Designing a minibinder against succinate dehydrogenase assembly factor 2

The target was mitochondrial succinate dehydrogenase assembly factor 2 from Rhabditida.

Target sequence: MTFSSPATSTAAVEDLDMMRARLLYQSKKRGILENDILIGAFAERNLSKMNQEQLESYDKLINGEHMEWDLFYFMSGKKEPPADVANSSAFKLIKAFVDERQFAKK

Starting binder: MKSREELLADLREFMRRVMEFFDRGLTDDELEQIIAELREFAEEVGNERLIKLVEELERTFKGNEDIEEAFYEFLSVLIFEIFFGDD

Structure prediction before any mutation:
């Protein structure tokens, strides 16, 4: 049985498997093509490998206050991220993922 | 050769169609068609990495394995080549 939306309550109620499933779904449904692909691809490869602190950091990042285009510009290096983003453990993982793709095979 | 803007427009329409289908499930014929369209993107861009990735996707499909990870891997490289690739 599939529940309607996994994003229902505080993180204290949600177990890690539920959190990963919710975040995977949310990662693929960003609303702009660039982030549907980029954040979706990051999640598909990496969410299963991330510990609880990293997942909580990721949740704050992708479901927080930042506009989707700002997130894309932070990830692609087109805009300097504010301190909350730059210090995010999840953002550091995303930036490594992006840098690998951006600079591969030069 | 298509421009960056034309490639993005094509990719947006492709993704709109594909995401609609992923919600309801796809037949093997539909999946094969989607993979063929991704090969066309790889050939249009002309990038060796994209060609290798679409070949991996084709092998995964033929092996009756879940293609979703390979699909997203290809797309992530494609989007960066369109936005940041050198000519």
């Amino acid at each position: 049985m599939t529940f309607s939306s996994p994003a229902t309550s505080t993180a204290a109620v949600e177990d890690l498997d539920m959190m990963r499933a919710r975040l995977l779904y949310q990662s693929k449904k960003r609303g702009i093509l660039e982030n549907d692909i980029l954040i979706g691809a990051f999640a598909e490869r990496n969410l299963s490998k991330m510990n609880q602190e990293q997942l909580e950091s990721y949740d704050k990042l992708i479901n927080g206050e930042h506009m989707e285009w700002d997130l894309f510009y932070f990830m692609s290096g087109k805009k300097e991220p504010p301190a909350d983003v730059a210090n995010s453990s999840a953002f550091k993982l995303i930036k490594a993922f992006v840098d690998e793709r951006q600079f591969a095979k030069k | 050769m298509k421009s960056r803007e034309e490639l993005l427009a094509d990719l947006r329409e492709f993704m709109r169609r594909v995401m609609e289908f992923f919600d309801r499930g796809l037949t093997d014929d539909e999946l094969e068609q989607i993979i063929a369209e991704l090969r066309e993107f790889a050939e249009e861009v002309g990038n060796e990495r994209l060609i290798k990735l679409v070949e991996e996707l084709e092998r995964t499909f033929k092996g009756n394995e879940d293609i979703e990870e390979a699909f997203y891997e290809f797309l992530s490289v494609l989007i960066f080549e369109i936005f940041f690739g050198d000519d």

Every structure and binding outcome here came from computation, not from experiment.

The first step put glutamine in place of Tyr72, in the binder's fourth helix, and ranked far worse than the starting design. Tyrosine had rested against target Lys28, Gly40 and Ala41, and without it no reliable complex emerged. Such small target residues probably left a surface best covered by a broad ring.

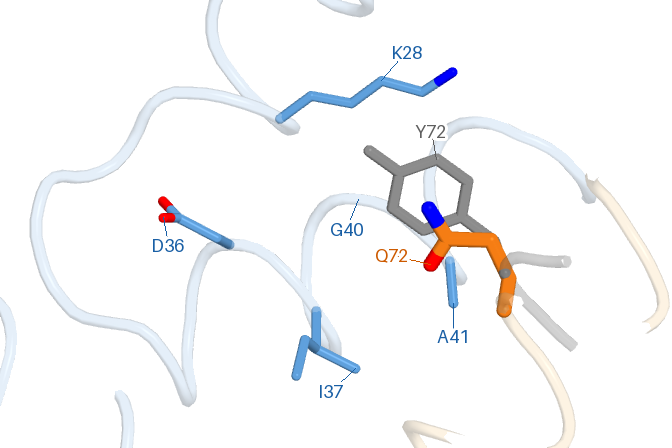
Glutamine (orange) in place of Tyr72 (gray), with target Lys28, Gly40 and Ala41 (blue). In every panel, a dashed line is a polar contact in that particular model; a bond that most other predictions lack is treated as absent in the text.

Valine in place of binder Ile79 was predicted to impair binding. It kept isoleucine's contacts with target Glu34 and Ile37 and added Leu38 and Phe72, so the contacts alone did not explain why the shorter side chain did worse.

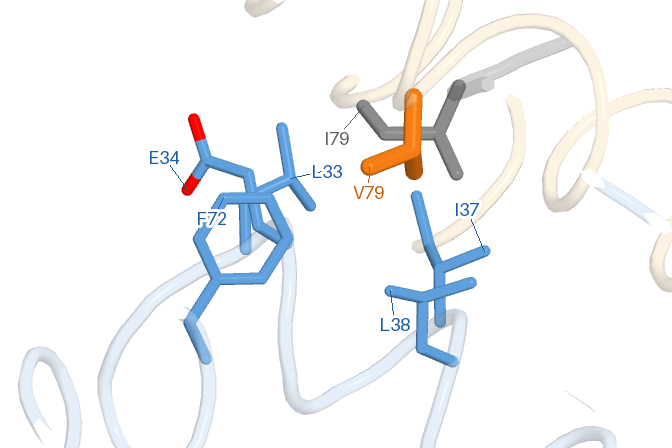
Valine in place of Ile79, near target Glu34, Ile37, Leu38 and Phe72.

Glutamate in place of binder Val77 ranked worse. Valine had only grazed target Arg101, and glutamate merely brushed Arg101 and Lys105, while binder Tyr72 gained contact with target Ile37. Nothing in these contacts accounted for the decline.

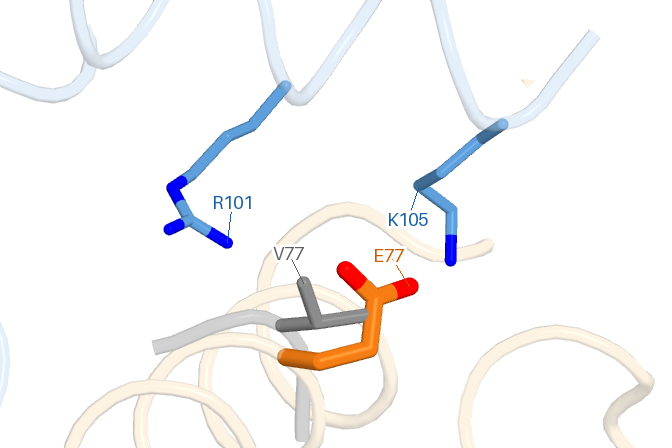
Glutamate in place of Val77, near target Arg101 and Lys105.

With alanine in place of Arg12 and tyrosine in place of Phe80, the binder was far less likely to bind, by the model. Arg12, in the first helix, had touched target Leu33 and formed a salt bridge with Glu34, while Phe80 had met target Leu38, Val98, Arg101 and Gln102. The variant could not be placed reliably, and either mutation might have been responsible.

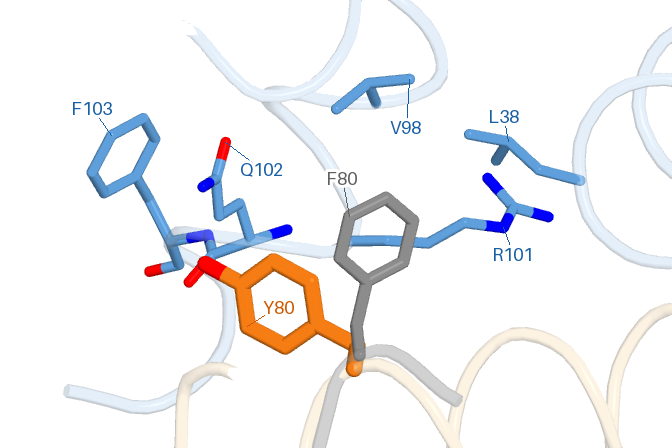
Tyrosine in place of Phe80, overlaid on the earlier pose near target Leu38, Val98 and Arg101.

Methionine in place of binder Leu75, together with aspartate in place of Ser76, ranked far worse. Leucine had leaned on target Ile37, and serine had hydrogen-bonded to target Arg101. The variant's position on the target was too uncertain to yield new contacts.

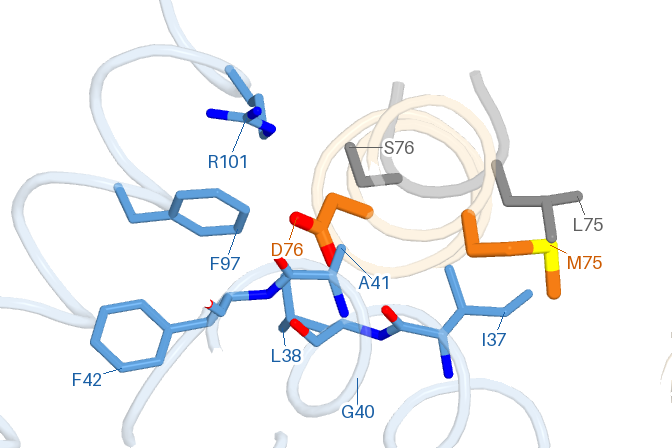
Methionine and aspartate in place of Leu75 and Ser76, overlaid on the earlier pose near target Ile37 and Arg101.

Leucine in place of binder Arg12 was expected to reduce affinity sharply, and gave no dependable complex. Leucine could in principle cover target Leu33 but could not pair with Glu34, suggesting that arginine's charge or reach mattered in this design.

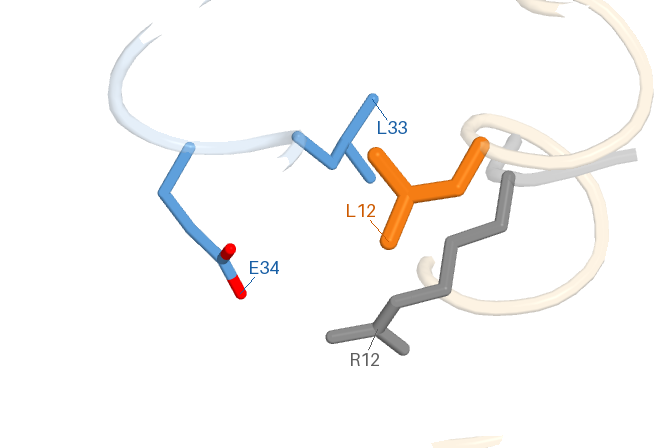
Leucine in place of Arg12, overlaid on the earlier pose beside target Leu33 and Glu34.

On its own, aspartate in place of binder Ser76 ranked worse. The hydrogen bond to target Arg101 became a salt bridge, and contact with target Ala41 appeared, but partly burying a charge may have cost more than it returned. The milder loss suggested that methionine had contributed to the earlier double mutation's result.

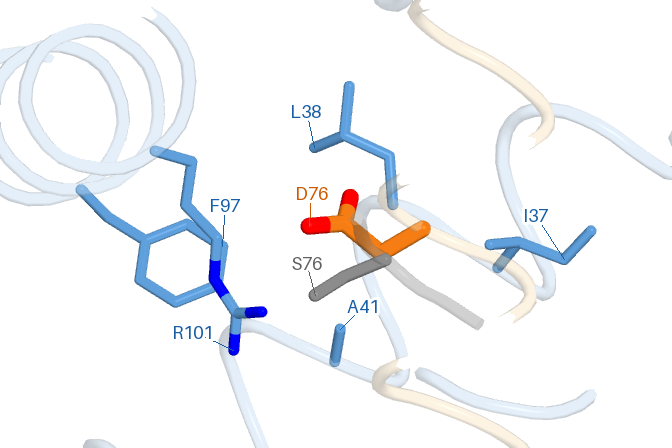
Aspartate in place of Ser76, near target Ala41 and Arg101.

The next step combined histidine in place of Glu68 with arginine in place of Phe83, at opposite ends of the binder's fourth helix, and was predicted to boost binding greatly. Histidine gave up a salt bridge with target Lys28 but kept touching Glu44, without glutamate's repulsion. Arginine retained phenylalanine's contacts with target Glu34 and Phe72 and added a salt bridge to Glu34. Elsewhere, binder Arg49 reached target Ala104, and binder Ile79 reached target Leu38. Both mutations plausibly suited their acidic neighbors, though neither was tested alone. This design replaced the start as the incumbent, the basis for further mutation and comparison.

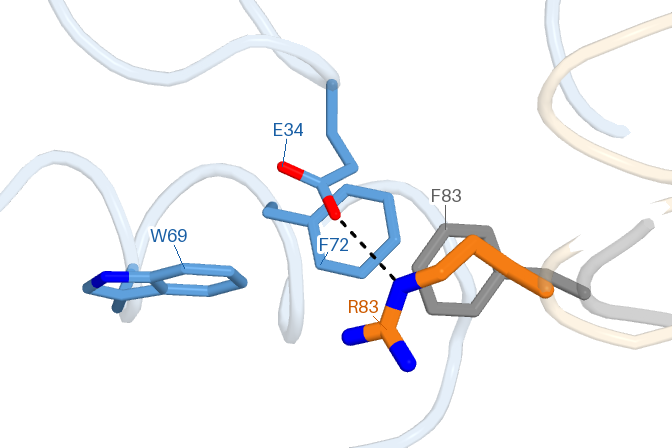
Arginine in place of Phe83, near target Glu34, Trp69 and Phe72.

Glycine in place of Asp87, at the binder's tail, left the ranking essentially unchanged and was not kept. Neither residue made lasting contact with the target.

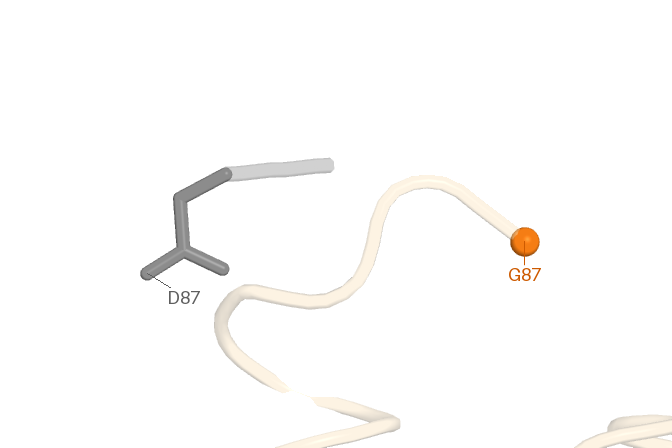
Glycine in place of Asp87, with the old binder overlaid on the new pose and no target residue nearby.

Arginine in place of Glu69, early in the binder's fourth helix, was expected to enhance affinity, and joined the incumbent. Glutamate had formed a salt bridge with target Arg45, whereas arginine lay along target Glu44 and Arg45 and hydrogen-bonded to the Glu44 backbone. Binder Arg49 also left target Ala104 for a salt bridge with Glu100, though near the like-charged Arg101. The new interactions apparently outweighed the lost pair.

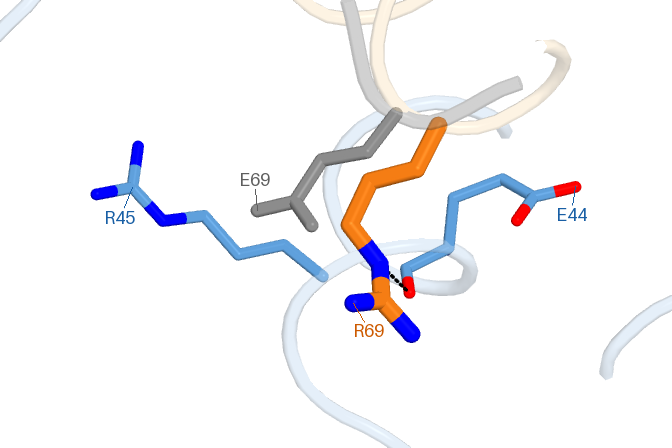
Arginine in place of Glu69, beside target Glu44 and Arg45.

Methionine in place of binder Ile67 ranked worse than the incumbent. Neither engaged the target steadily, but binder Arg69 lost its packing against target Glu44, so the effect may have been indirect.

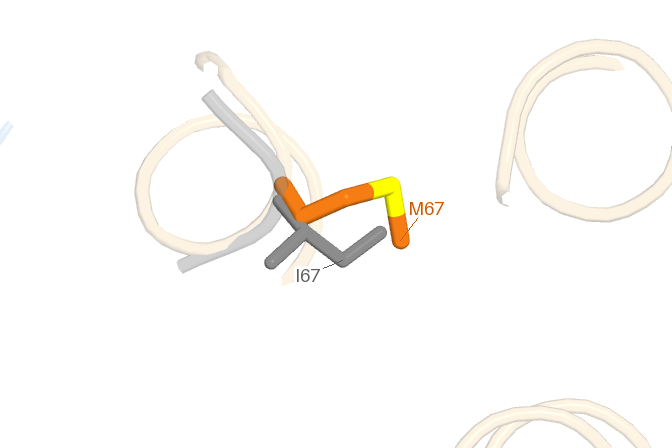
Methionine in place of Ile67, with no target residue nearby.

Isoleucine in place of binder Phe80 was predicted to improve binding and was carried forward. The ring had contacted target Leu38, Val98 and Gln102; isoleucine met Leu38, Arg101 and Gln102, while binder Ser76 stopped packing against that arginine. A smaller, branched hydrophobic side chain perhaps fitted this spot more comfortably.

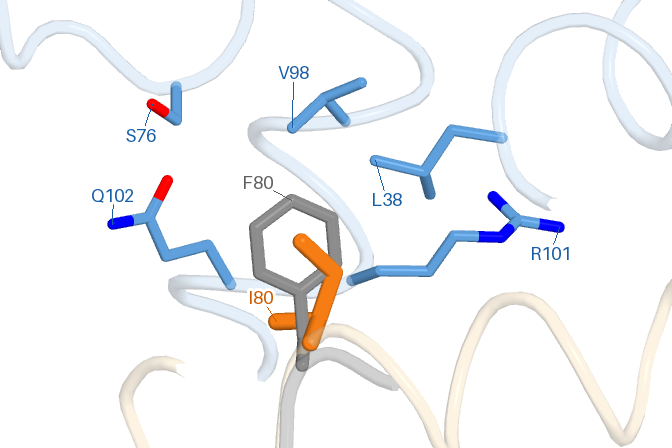
Isoleucine in place of Phe80, near target Leu38, Val98, Arg101 and Gln102.

A binder with glutamate in place of Arg83 and isoleucine in place of Phe84 ranked far worse. Position 83 traded its salt bridge with target Glu34 for a like-charge encounter and lost target Phe72. Position 84 kept target Phe72, Ser76 and Gln102 but lost Lys78, and binder Arg69 slipped off target Glu44. Repulsion was a plausible cause, but the two mutations were not separated.

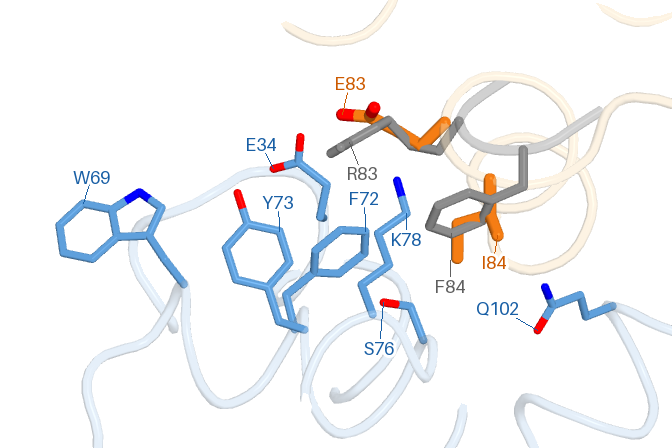
Glutamate and isoleucine in place of Arg83 and Phe84, near target Glu34, Phe72 and Lys78.

Isoleucine in place of binder Val77 made no appreciable difference to the ranking, so the incumbent stayed. Both only skimmed target Arg101, as might be expected at the rim of an interface.

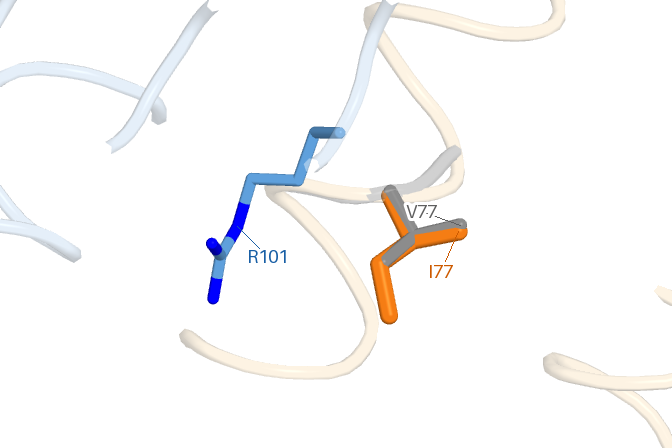
Isoleucine in place of Val77, beside target Arg101.

Tyrosine in place of binder Leu75 was predicted to diminish binding severely. It touched target Ile37 just as leucine had, while binder Arg69 lost its packing on target Glu44. The ring gained no new partner and may have disturbed how the helix sat.

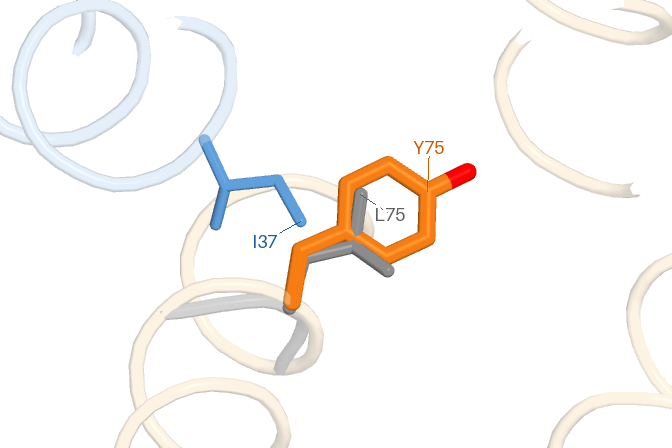
Tyrosine in place of Leu75, beside target Ile37.

Phenylalanine in place of the same Leu75 ranked worse, though less drastically. Again the contact with target Ile37 survived and binder Arg69 came off target Glu44. The comparison suggested that leucine's shape suited the site and that tyrosine's hydroxyl carried an extra penalty.

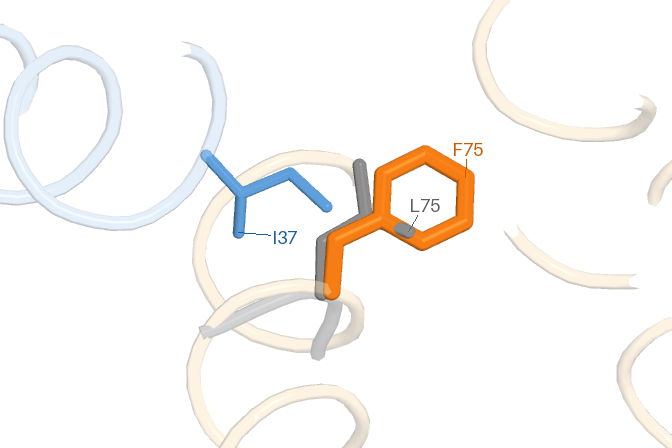
Phenylalanine in place of Leu75, beside target Ile37.

Phenylalanine in place of binder Ser76 made the design much less likely to bind, by the model. Serine had touched target Phe97 and hydrogen-bonded to Arg101; the ring spread across target Leu38, Ala41, Phe97, Val98 and Arg101 without that bond. Binder Glu73 lost its salt bridge to target Arg45, and binder Arg49 exchanged its bridge to target Glu100 for a hydrogen bond to the Arg101 backbone. Despite touching more residues, the bulky ring probably pushed neighboring pairs out of alignment.

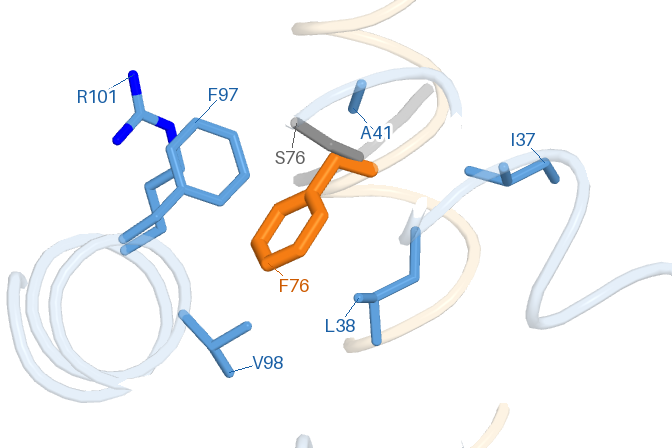
Phenylalanine in place of Ser76, among target Leu38, Ala41, Phe97, Val98 and Arg101.

Tyrosine in place of Leu8, in the binder's first helix, ranked about level with the incumbent and was not adopted. Leucine had hardly reached target Leu33 and Glu34, whereas tyrosine lay against both and hydrogen-bonded to Glu34. Binder Arg69 lost its packing against target Glu44, perhaps offsetting the gain.

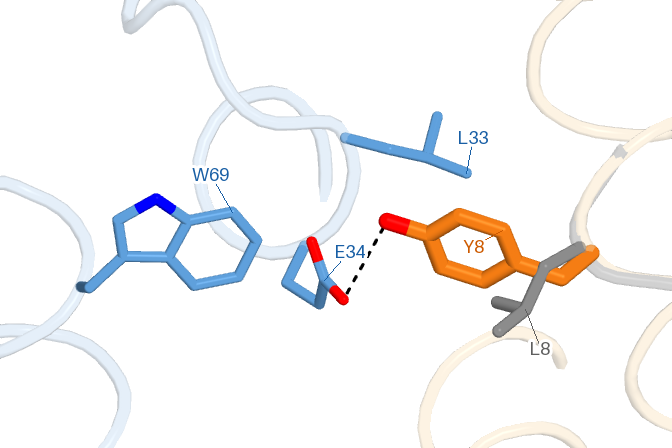
Tyrosine in place of Leu8, near target Leu33, Glu34 and Trp69.

The best design overall carried His68, Arg69, Ile80 and Arg83. It ranked far better than the start, and its interface was predicted with confidence.

Final binder: MKSREELLADLREFMRRVMEFFDRGLTDDELEQIIAELREFAEEVGNERLIKLVEELERTFKGNEDIHRAFYEFLSVLIIEIRFGDD

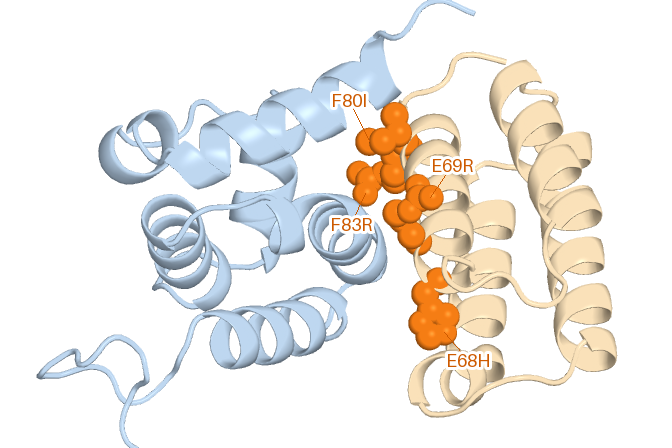
The final complex, with the target pale blue, the binder pale orange and the mutated side chains as orange spheres.

Taken together, the predictions favored hydrophobic cover for target Leu33, Ile37 and Leu38, supplied by binder Leu11 and Met15 in the first helix and Leu75, Ile79 and Ile80 in the fourth. Shape seemed to matter more than bulk: leucine beat aromatic rings at binder position 75, while isoleucine beat valine at 79 and phenylalanine at 80. The model also preferred tyrosine at 72, over target Gly40 and Ala41, and a small, neutral serine at 76, hydrogen-bonded to target Arg101.

Around that core, the predictions favored binder arginines at 12 and 83, near target Leu33 and Glu34, and at 69, beside target Glu44, although the evidence for Arg83, like that for His68 and Phe84, came only from paired mutations. Binder Glu73, never varied, bridged target Arg45 and Arg101. The changes to avoid, by the model, were acidic side chains facing target Glu34 or Glu44, acids at binder positions 76 and 77, and large rings at 75 or 76.